# Minibinder design against a phage portal protein

Target, a phage portal protein (possibly a single domain of it): MSNLSAFMQPNVEQVKNHKYVASHRIKGEDGKPVEWEICCISADEYARIRGACIRQVPVAGKKGQYTQQLDTYTFQARVAARCTVFPDFNNAELQNSWGVAKPEELIGKLLIGGEFDDYVTEVFQHNGFKTEDELVNDAKN

Starting binder: GRYSPLTERQKRRLIRLVEREIARVKRWLRDRGFFSAEYLDALERNPNLSRKYIPVPAALGYFRLRKLARMLQRVRAEVRQ

Structure prediction before any mutation:
Amino acid sequence: MSNLSAFMQPNVEQVKNHKYVASHRIKGEDGKPVEWEICCISADEYARIRGACIRQVPVAGKKGQYTQQLDTYTFQARVAARCTVFPDFNNAELQNSWGVAKPEELIGKLLIGGEFDDYVTEVFQHNGFKTEDELVNDAKN
Amino acid sequence: GRYSPLTERQKRRLIRLVEREIARVKRWLRDRGFFSAEYLDALERNPNLSRKYIPVPAALGYFRLRKLARMLQRVRAEVRQ
């Protein structure tokens, strides 16, 4: 008998979605700021998004040599857009309203710079990139 | 505030721990030649400073440094002067 039951998919607790107001400029019919909904993605989906944002860049002065560079803005925008359950950035009507064809372009036009940086931070923390929690715990001891 | 469960002493200790971790990450990035010391100091002072393309091996340290610098600003803002 295997003691692997705790690791079976139905038995592993799913991380609950997180509600967050990304912008107070975006209000519902009741006049209140709209809450956005953030999900988690798996480690392999995160790695796939990151890998798609890697470029080969020539090394200055070294003919035929390349370095791998991460497109930092596109990476952050794609992760943030992918983790957004609501609003639906894949919606064609919404994309057309903003004159874009991609969800990562949409989020980047919809939010102003500070709102975008704060939202990216919230998404990454919800996805378990929690340096903050570790240091806070250390400060208590 | 974000850190309100902590006492003032614990917040001041958190500042020191965050500063130590920032120094460690900056050294790691600098020693490998990914960024100049001047750029890393600028990034610590203004974590909204961004670079469109960074070396893939530097990515974890780069994002960690930015996160720690933002954290430091937040904790410092909550400490009573």

All structures and binding effects described here came from computational prediction, and none was measured.

## The binder's strand and first helix

The first mutant paired K52I with I54N and was predicted to bind far more weakly than the starting design. Binder Lys52 had formed a salt bridge with target Asp71 and hydrogen-bonded to target Thr72. Binder Ile54, in the short strand, had paired its backbone with target Leu70 and packed against Thr72. The mutant could not be placed reliably on the target. Losing the charge or the hydrophobic packing could explain this, but the swaps were not tested apart.

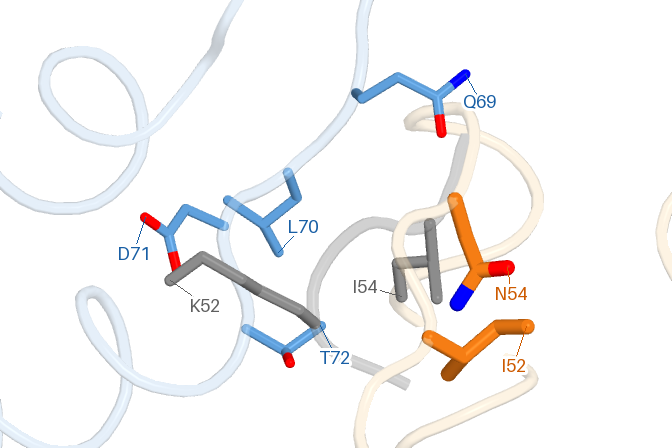
K52I and I54N near target Gln69, Leu70, Asp71 and Thr72, with old side chains in gray, new ones in orange and target residues in blue. In every panel, a dashed line is a polar contact in that particular model; the text goes by what most predictions agree on, which may be fewer bonds.

R13H with A59V was also predicted to impair binding severely. Arg13, in the binder's first helix, had hydrogen-bonded to the backbone of target Asp138 and Ala139, while Ala59, in its third helix, only grazed target Arg50 and Leu70. No dependable binding mode emerged. Histidine lacks arginine's reach and valine needs more room than alanine, so either might have been responsible.

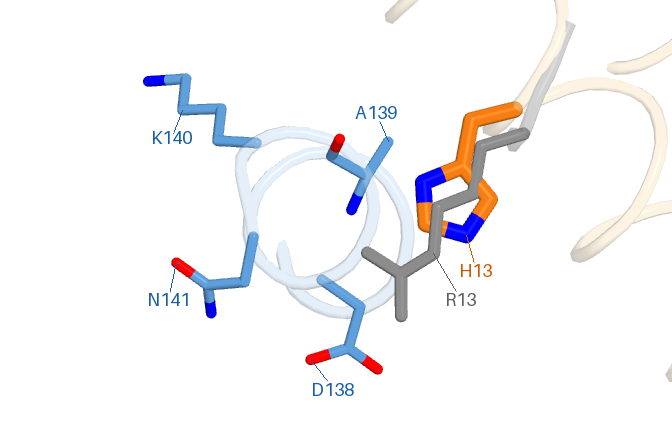
R13H beside target Asp138, Ala139, Lys140 and Asn141.

## The target surface around Phe75

F63D was predicted to be highly damaging. Phe63, in the binder's third helix, had rested against target Leu70, Thr72, Phe75 and Gln76, and with aspartate the position of the binder became uncertain. A short, charged side chain probably could not replace a ring fitted to this largely nonpolar patch.

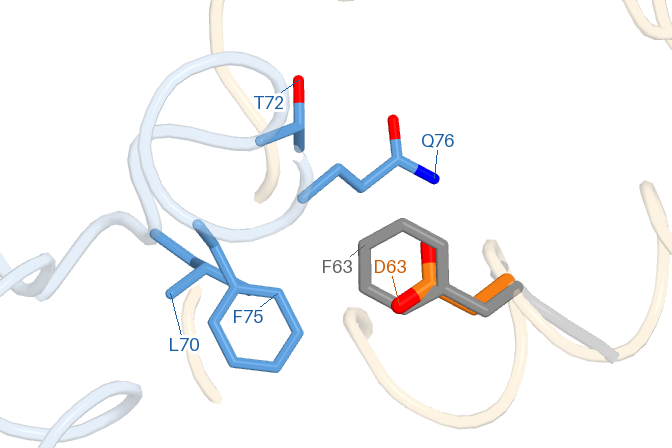
F63D with target Leu70, Thr72, Phe75 and Gln76.

F63W was predicted to weaken binding greatly as well. Tryptophan preserved the aromatic character of binder Phe63, yet it gave no credible complex. Its larger double ring may not have fitted the space beside target Leu70 and Phe75.

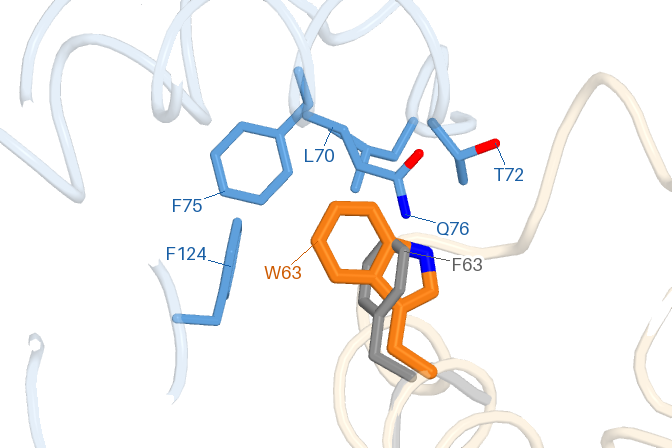
F63W among target Leu70, Thr72, Phe75, Gln76 and Phe124.

For F63Y, the prediction was again much weaker binding. Tyrosine adds only a hydroxyl to the original ring, but even this left the binder without a well-defined placement. Together, these mutants suggested a snug site that accepted neither extra bulk nor added polarity, so the starting design remained the current lead.

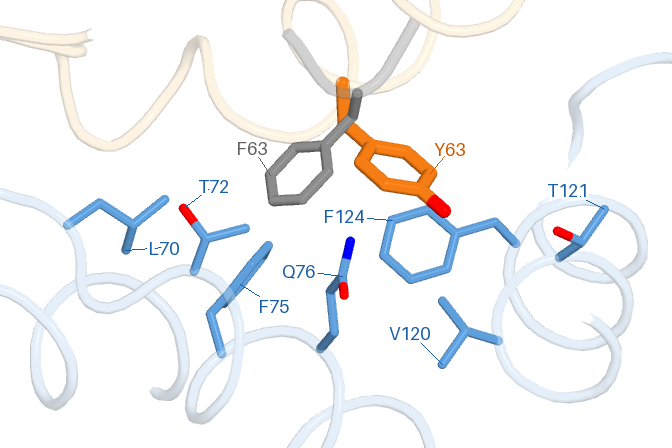
F63Y surrounded by target Leu70, Thr72, Phe75, Gln76, Val120, Thr121 and Phe124.

## The target's C-terminal helix and the strand beside Arg55

L6D was predicted to impair binding, though less drastically. Leu6, in the binder's N-terminal loop, had packed against target Val136 and Lys140, whereas aspartate made no lasting contact. Nearby, binder Arg2 lost its salt bridge to target Glu132, and binder Tyr3 lost its hydrogen bond to Glu132 and its packing on Val136. The leucine seemed to hold the whole loop against this acidic helix, where another negative charge was a poor match.

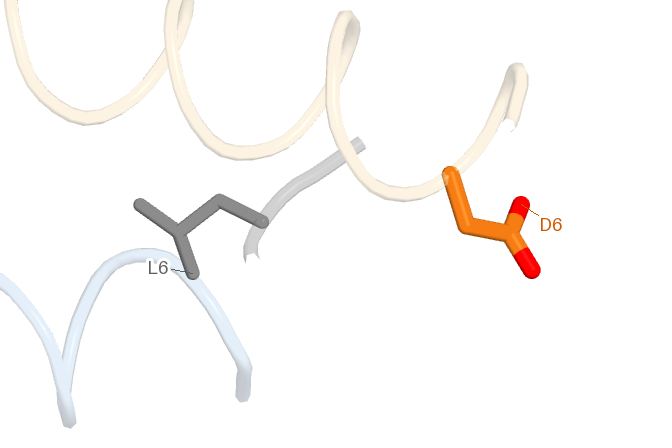
L6D, shown on the binder alone.

Y53H was predicted to make binding far weaker. Tyr53, in the binder's strand, had lain across target Arg55, Gln69 and Asp71 and hydrogen-bonded to Arg55. The histidine mutant had no trustworthy docked structure, perhaps because the smaller ring covered too little of those side chains.

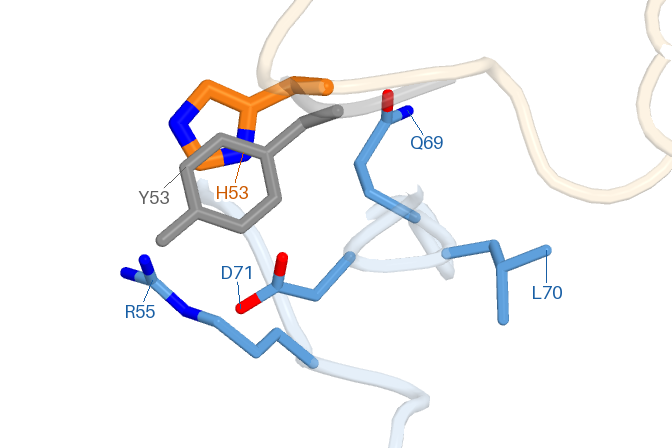
Y53H facing target Arg55, Gln69, Leu70 and Asp71.

Y53Q was likewise predicted to be very damaging. Glutamine can form hydrogen bonds, but it left the binding mode unresolved. The implication was that polarity alone could not substitute for the broad, flat face that binder Tyr53 presented to target Arg55 and Gln69.

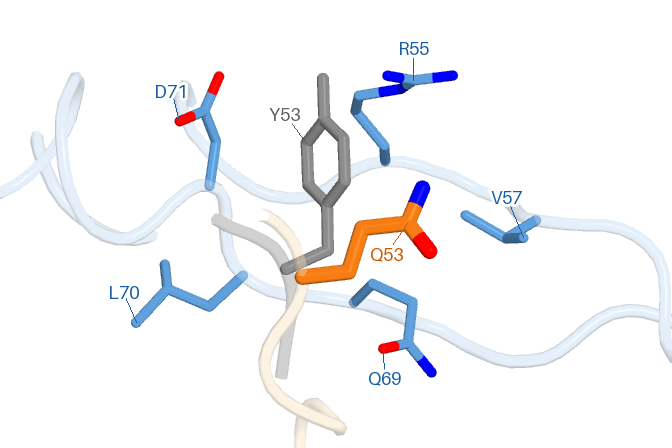
Y53Q near target Arg55, Val57, Gln69, Leu70 and Asp71.

Combining L14F and A59Q was predicted to impair binding sharply. Binder Leu14 had packed on Leu135, Val136 and Ala139 of the target's C-terminal helix, while binder Ala59 sat at the edge of contact with target Arg50 and Leu70. Both swaps added bulk, but with no reliable complex to inspect, neither could be singled out.

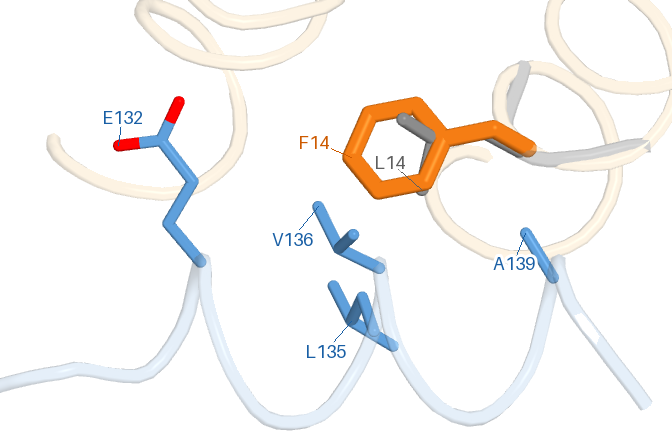
L14F opposite target Glu132, Leu135, Val136 and Ala139.

R51Q together with V56L was predicted to improve binding, and this mutant became the current lead. Binder Gln51 kept the backbone hydrogen bond to target Thr72 that arginine had made. Binder Leu56 retained valine's packing on target Ile54 and Gln68 and its backbone pairing with Gln68, but gave up contacts with target Arg50 and Gln69. Elsewhere, binder Lys52 gained packing on target Asp71, and binder Tyr62 on target Thr72. The segment may have seated itself better, although the contribution of each swap was unknown.

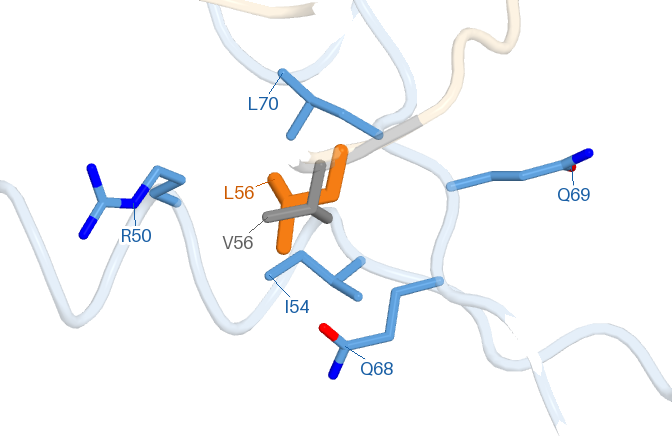
V56L with target Arg50, Ile54, Gln68, Gln69 and Leu70.

A mutant carrying R13K and Y53K was predicted to bind much more weakly than the new lead. In that lead, binder Arg13 hydrogen-bonded to the backbone of target Asp138 and Asn141, and binder Tyr53 packed on target Arg55, Gln69 and Asp71. The double lysine mutant found no convincing placement. Removing the tyrosine could have sufficed, given the earlier swaps there, so the effect of R13K stayed unclear.

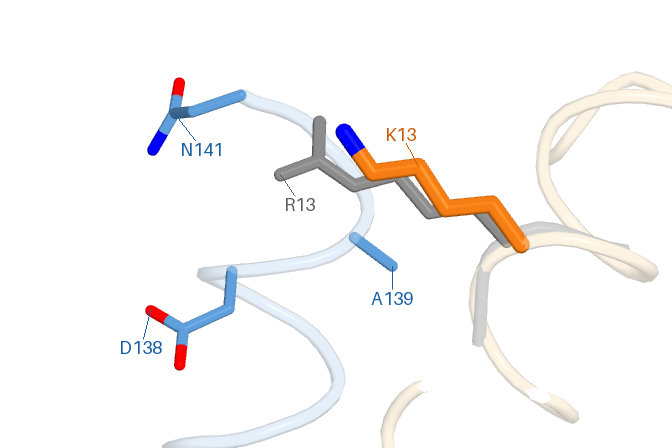
R13K beside target Asp138, Ala139 and Asn141.

## The binder's third helix

K67F was predicted to bind more tightly and took over as the current lead. Binder Lys67 had made only a marginal contact with target Phe124 in the preceding lead. Phenylalanine packed against target Thr121, Thr131 and Glu132. The ring probably filled space that the flexible lysine had left underused, since threonine methyl groups and the carbon stem of glutamate offer nonpolar surface even in a polar neighborhood.

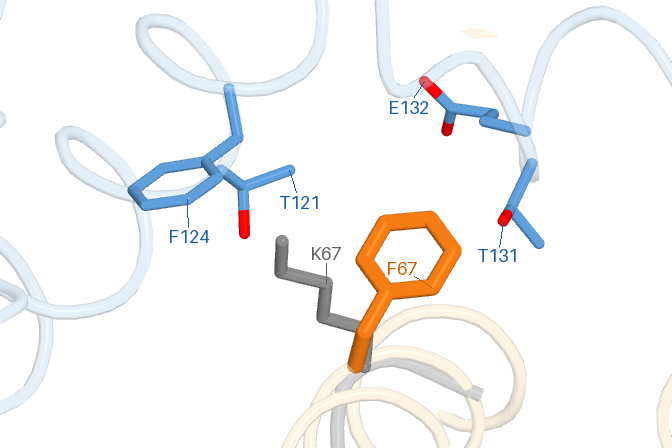
K67F among target Thr121, Phe124, Thr131 and Glu132.

R66K was predicted to be tolerated, with essentially no change in binding. Binder Arg66 had formed a salt bridge with target Asp117, and lysine kept the charge without holding any persistent contact. That particular bridge apparently contributed little. With nothing gained, the current lead kept arginine.

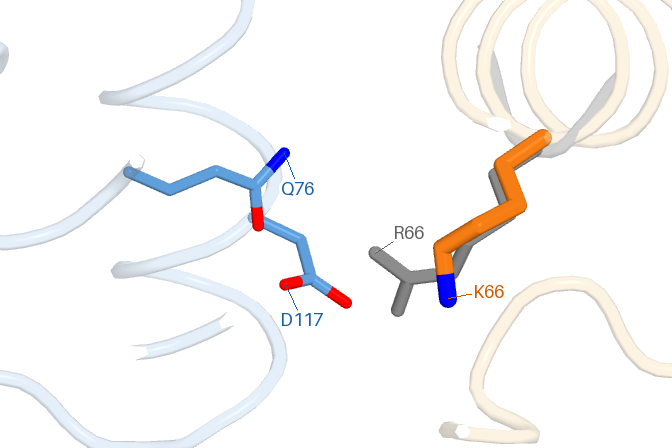
R66K near target Gln76 and Asp117.

## The binder's loop and strand along Gln68 to Gln76 of the target

The pair N48S and S50Q was predicted to be advantageous, and both swaps were carried forward. Binder Asn48 had only brushed target Asp117, and serine there made no stable contact. Binder Ser50 had also lacked a partner, but the longer glutamine hydrogen-bonded to target Thr72 and Gln76 and packed on Thr72, while binder Tyr62 lost its contact with that threonine. The new hydrogen bonds offered a plausible explanation, though S50Q was never tested alone.

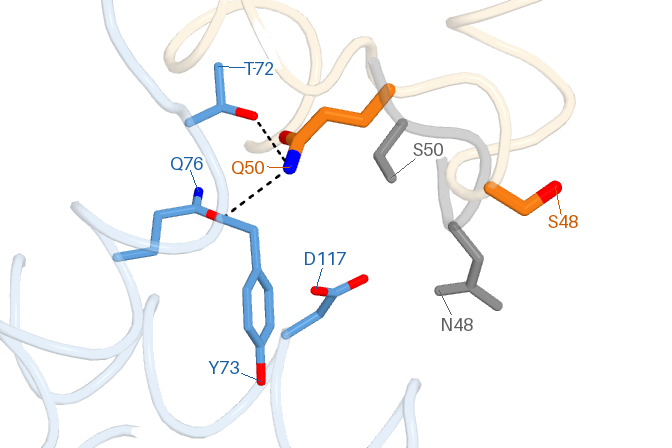
N48S and S50Q with target Thr72, Tyr73, Gln76 and Asp117.

P57H was predicted to leave binding about the same and was not kept. Binder Pro57 had been just within reach of target Gln68, and histidine made no consistent contact. The position appeared to be peripheral to the interface.

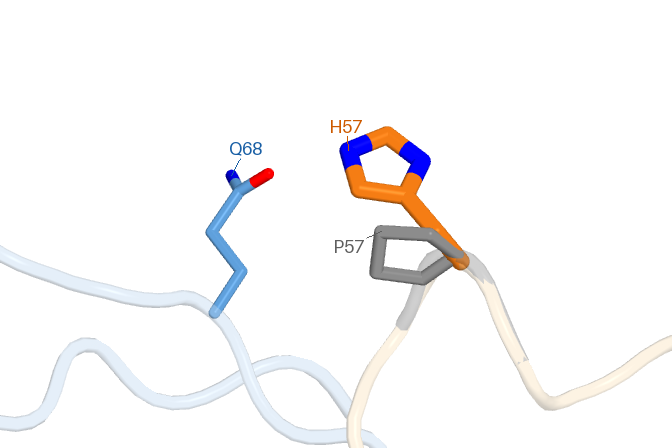
P57H near target Gln68.

Q50F combined with F67M was predicted to impair binding heavily. Binder Phe50 packed on target Tyr73 but could not make glutamine's hydrogen bonds to Thr72 and Gln76. Binder Met67 contacted target Phe124, Gln125 and Phe129 instead of Thr121, Thr131 and Glu132. Binder Lys52 also lost its salt bridge and packing with target Asp71. New contacts from binder Gln10, Arg66 and Arg70, to target Ala139, Gln76 and Thr121 respectively, evidently did not compensate. Either swap could have driven the loss, and the current lead stood.

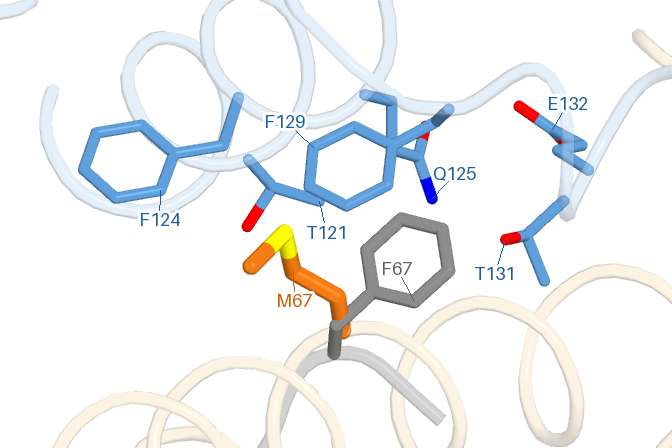
F67M with target Thr121, Phe124, Gln125, Phe129, Thr131 and Glu132.

I54V was predicted to have little effect on binding. Binder Val54 preserved the backbone pairing with target Leu70 and the packing on Thr72, and binder Ala59 gained contact with Leu70. Valine, like isoleucine, is a branched hydrophobic residue well suited to strands, which probably explained the tolerance. Isoleucine stayed in the lead.

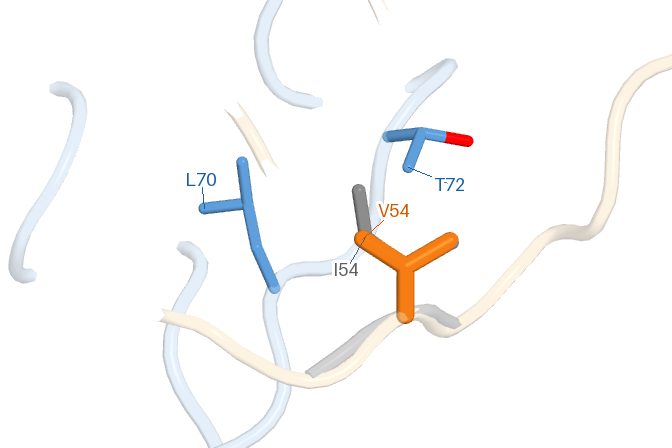
I54V against target Leu70 and Thr72.

With P55L, predicted binding was again almost unchanged, and the swap was set aside. Binder Pro55 had skimmed target Gln68 and Gln69, and leucine did the same while also grazing Thr67. Binder Gln50 picked up packing on target Tyr73, without evident benefit. The added hydrophobic surface seemed to have nowhere to bury itself.

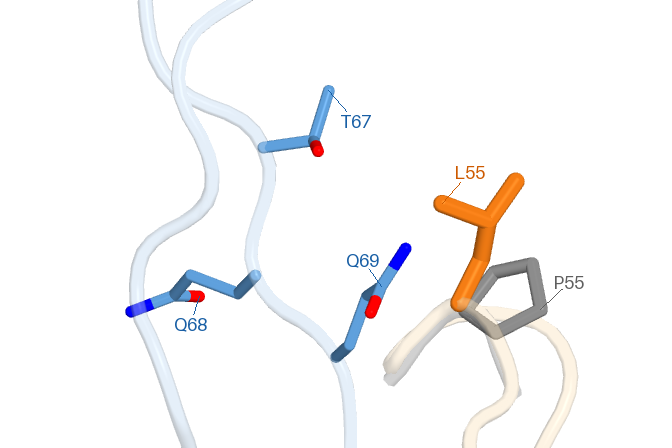
P55L alongside target Thr67, Gln68 and Gln69.

## The binder's N-terminal loop and first helix

R2H with L14W was predicted to bind more weakly than the current lead. Binder Arg2 had formed salt bridges with target Glu122 and Glu132, whereas the mostly uncharged histidine lay only loosely near Glu122 and Asp133. Binder Trp14 retained leucine's packing on target Leu135, Val136 and Ala139, showing that a large ring could be modelled there. However, binder Leu6 lost contact with Val136, and binder Met71 with Leu135. The missing charge, displacement of neighbors by tryptophan, or both may have been the cause.

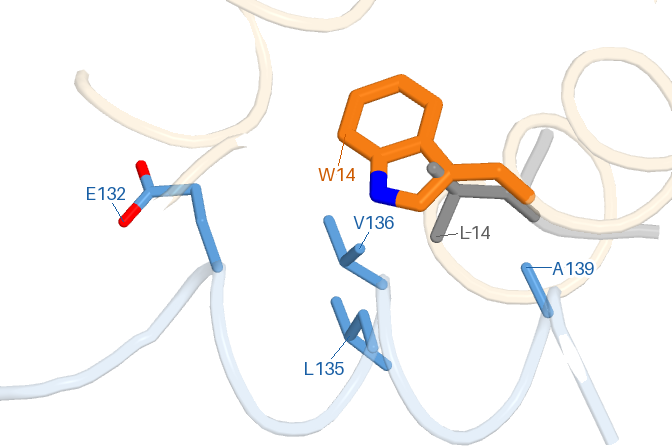
L14W against target Glu132, Leu135, Val136 and Ala139.

## The resulting complex

The best design carried N48S, S50Q, R51Q, V56L and K67F. It was predicted to bind far more tightly than the starting binder, with a confidently modelled interface.

Final binder: GRYSPLTERQKRRLIRLVEREIARVKRWLRDRGFFSAEYLDALERNPSLQQKYIPLPAALGYFRLRFLARMLQRVRAEVRQ

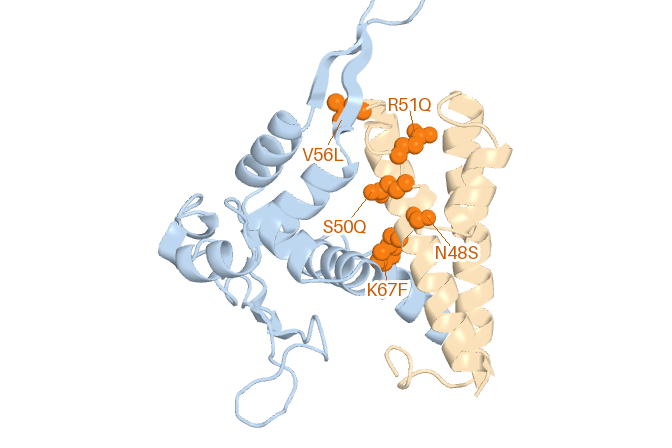
The whole final complex, with the target in pale blue, the binder in pale orange and side chains that differ from the start as orange spheres.

## What this target wants from a binder

Along the target's Gln68 to Thr72 stretch, the predictions favored backbone pairing through binder positions 52, 54 and 56. The preferred side chains were Tyr53 across target Arg55 and Gln69, and isoleucine or valine at 54. The best design also had Lys52 at target Asp71, Leu56 on target Ile54, and Gln50 hydrogen-bonding to target Thr72 and Gln76, although these were examined only in paired swaps.

In the binder's third helix, the predictions favored phenylalanine at 63, against target Leu70 and Phe75, and at 67, against target Thr121 and Thr131. On the target's C-terminal helix, they favored hydrophobic cover from binder Leu6 and probably Leu14, with Arg2 reaching the target's glutamates and Arg13 its backbone.

The changes to avoid, on these predictions, were replacing binder Phe63, even with another aromatic, exchanging Tyr53 for a smaller polar residue, and putting an acid at position 6. Binder positions 55, 57 and 66 each accepted the swap tried, but offered no predicted gain.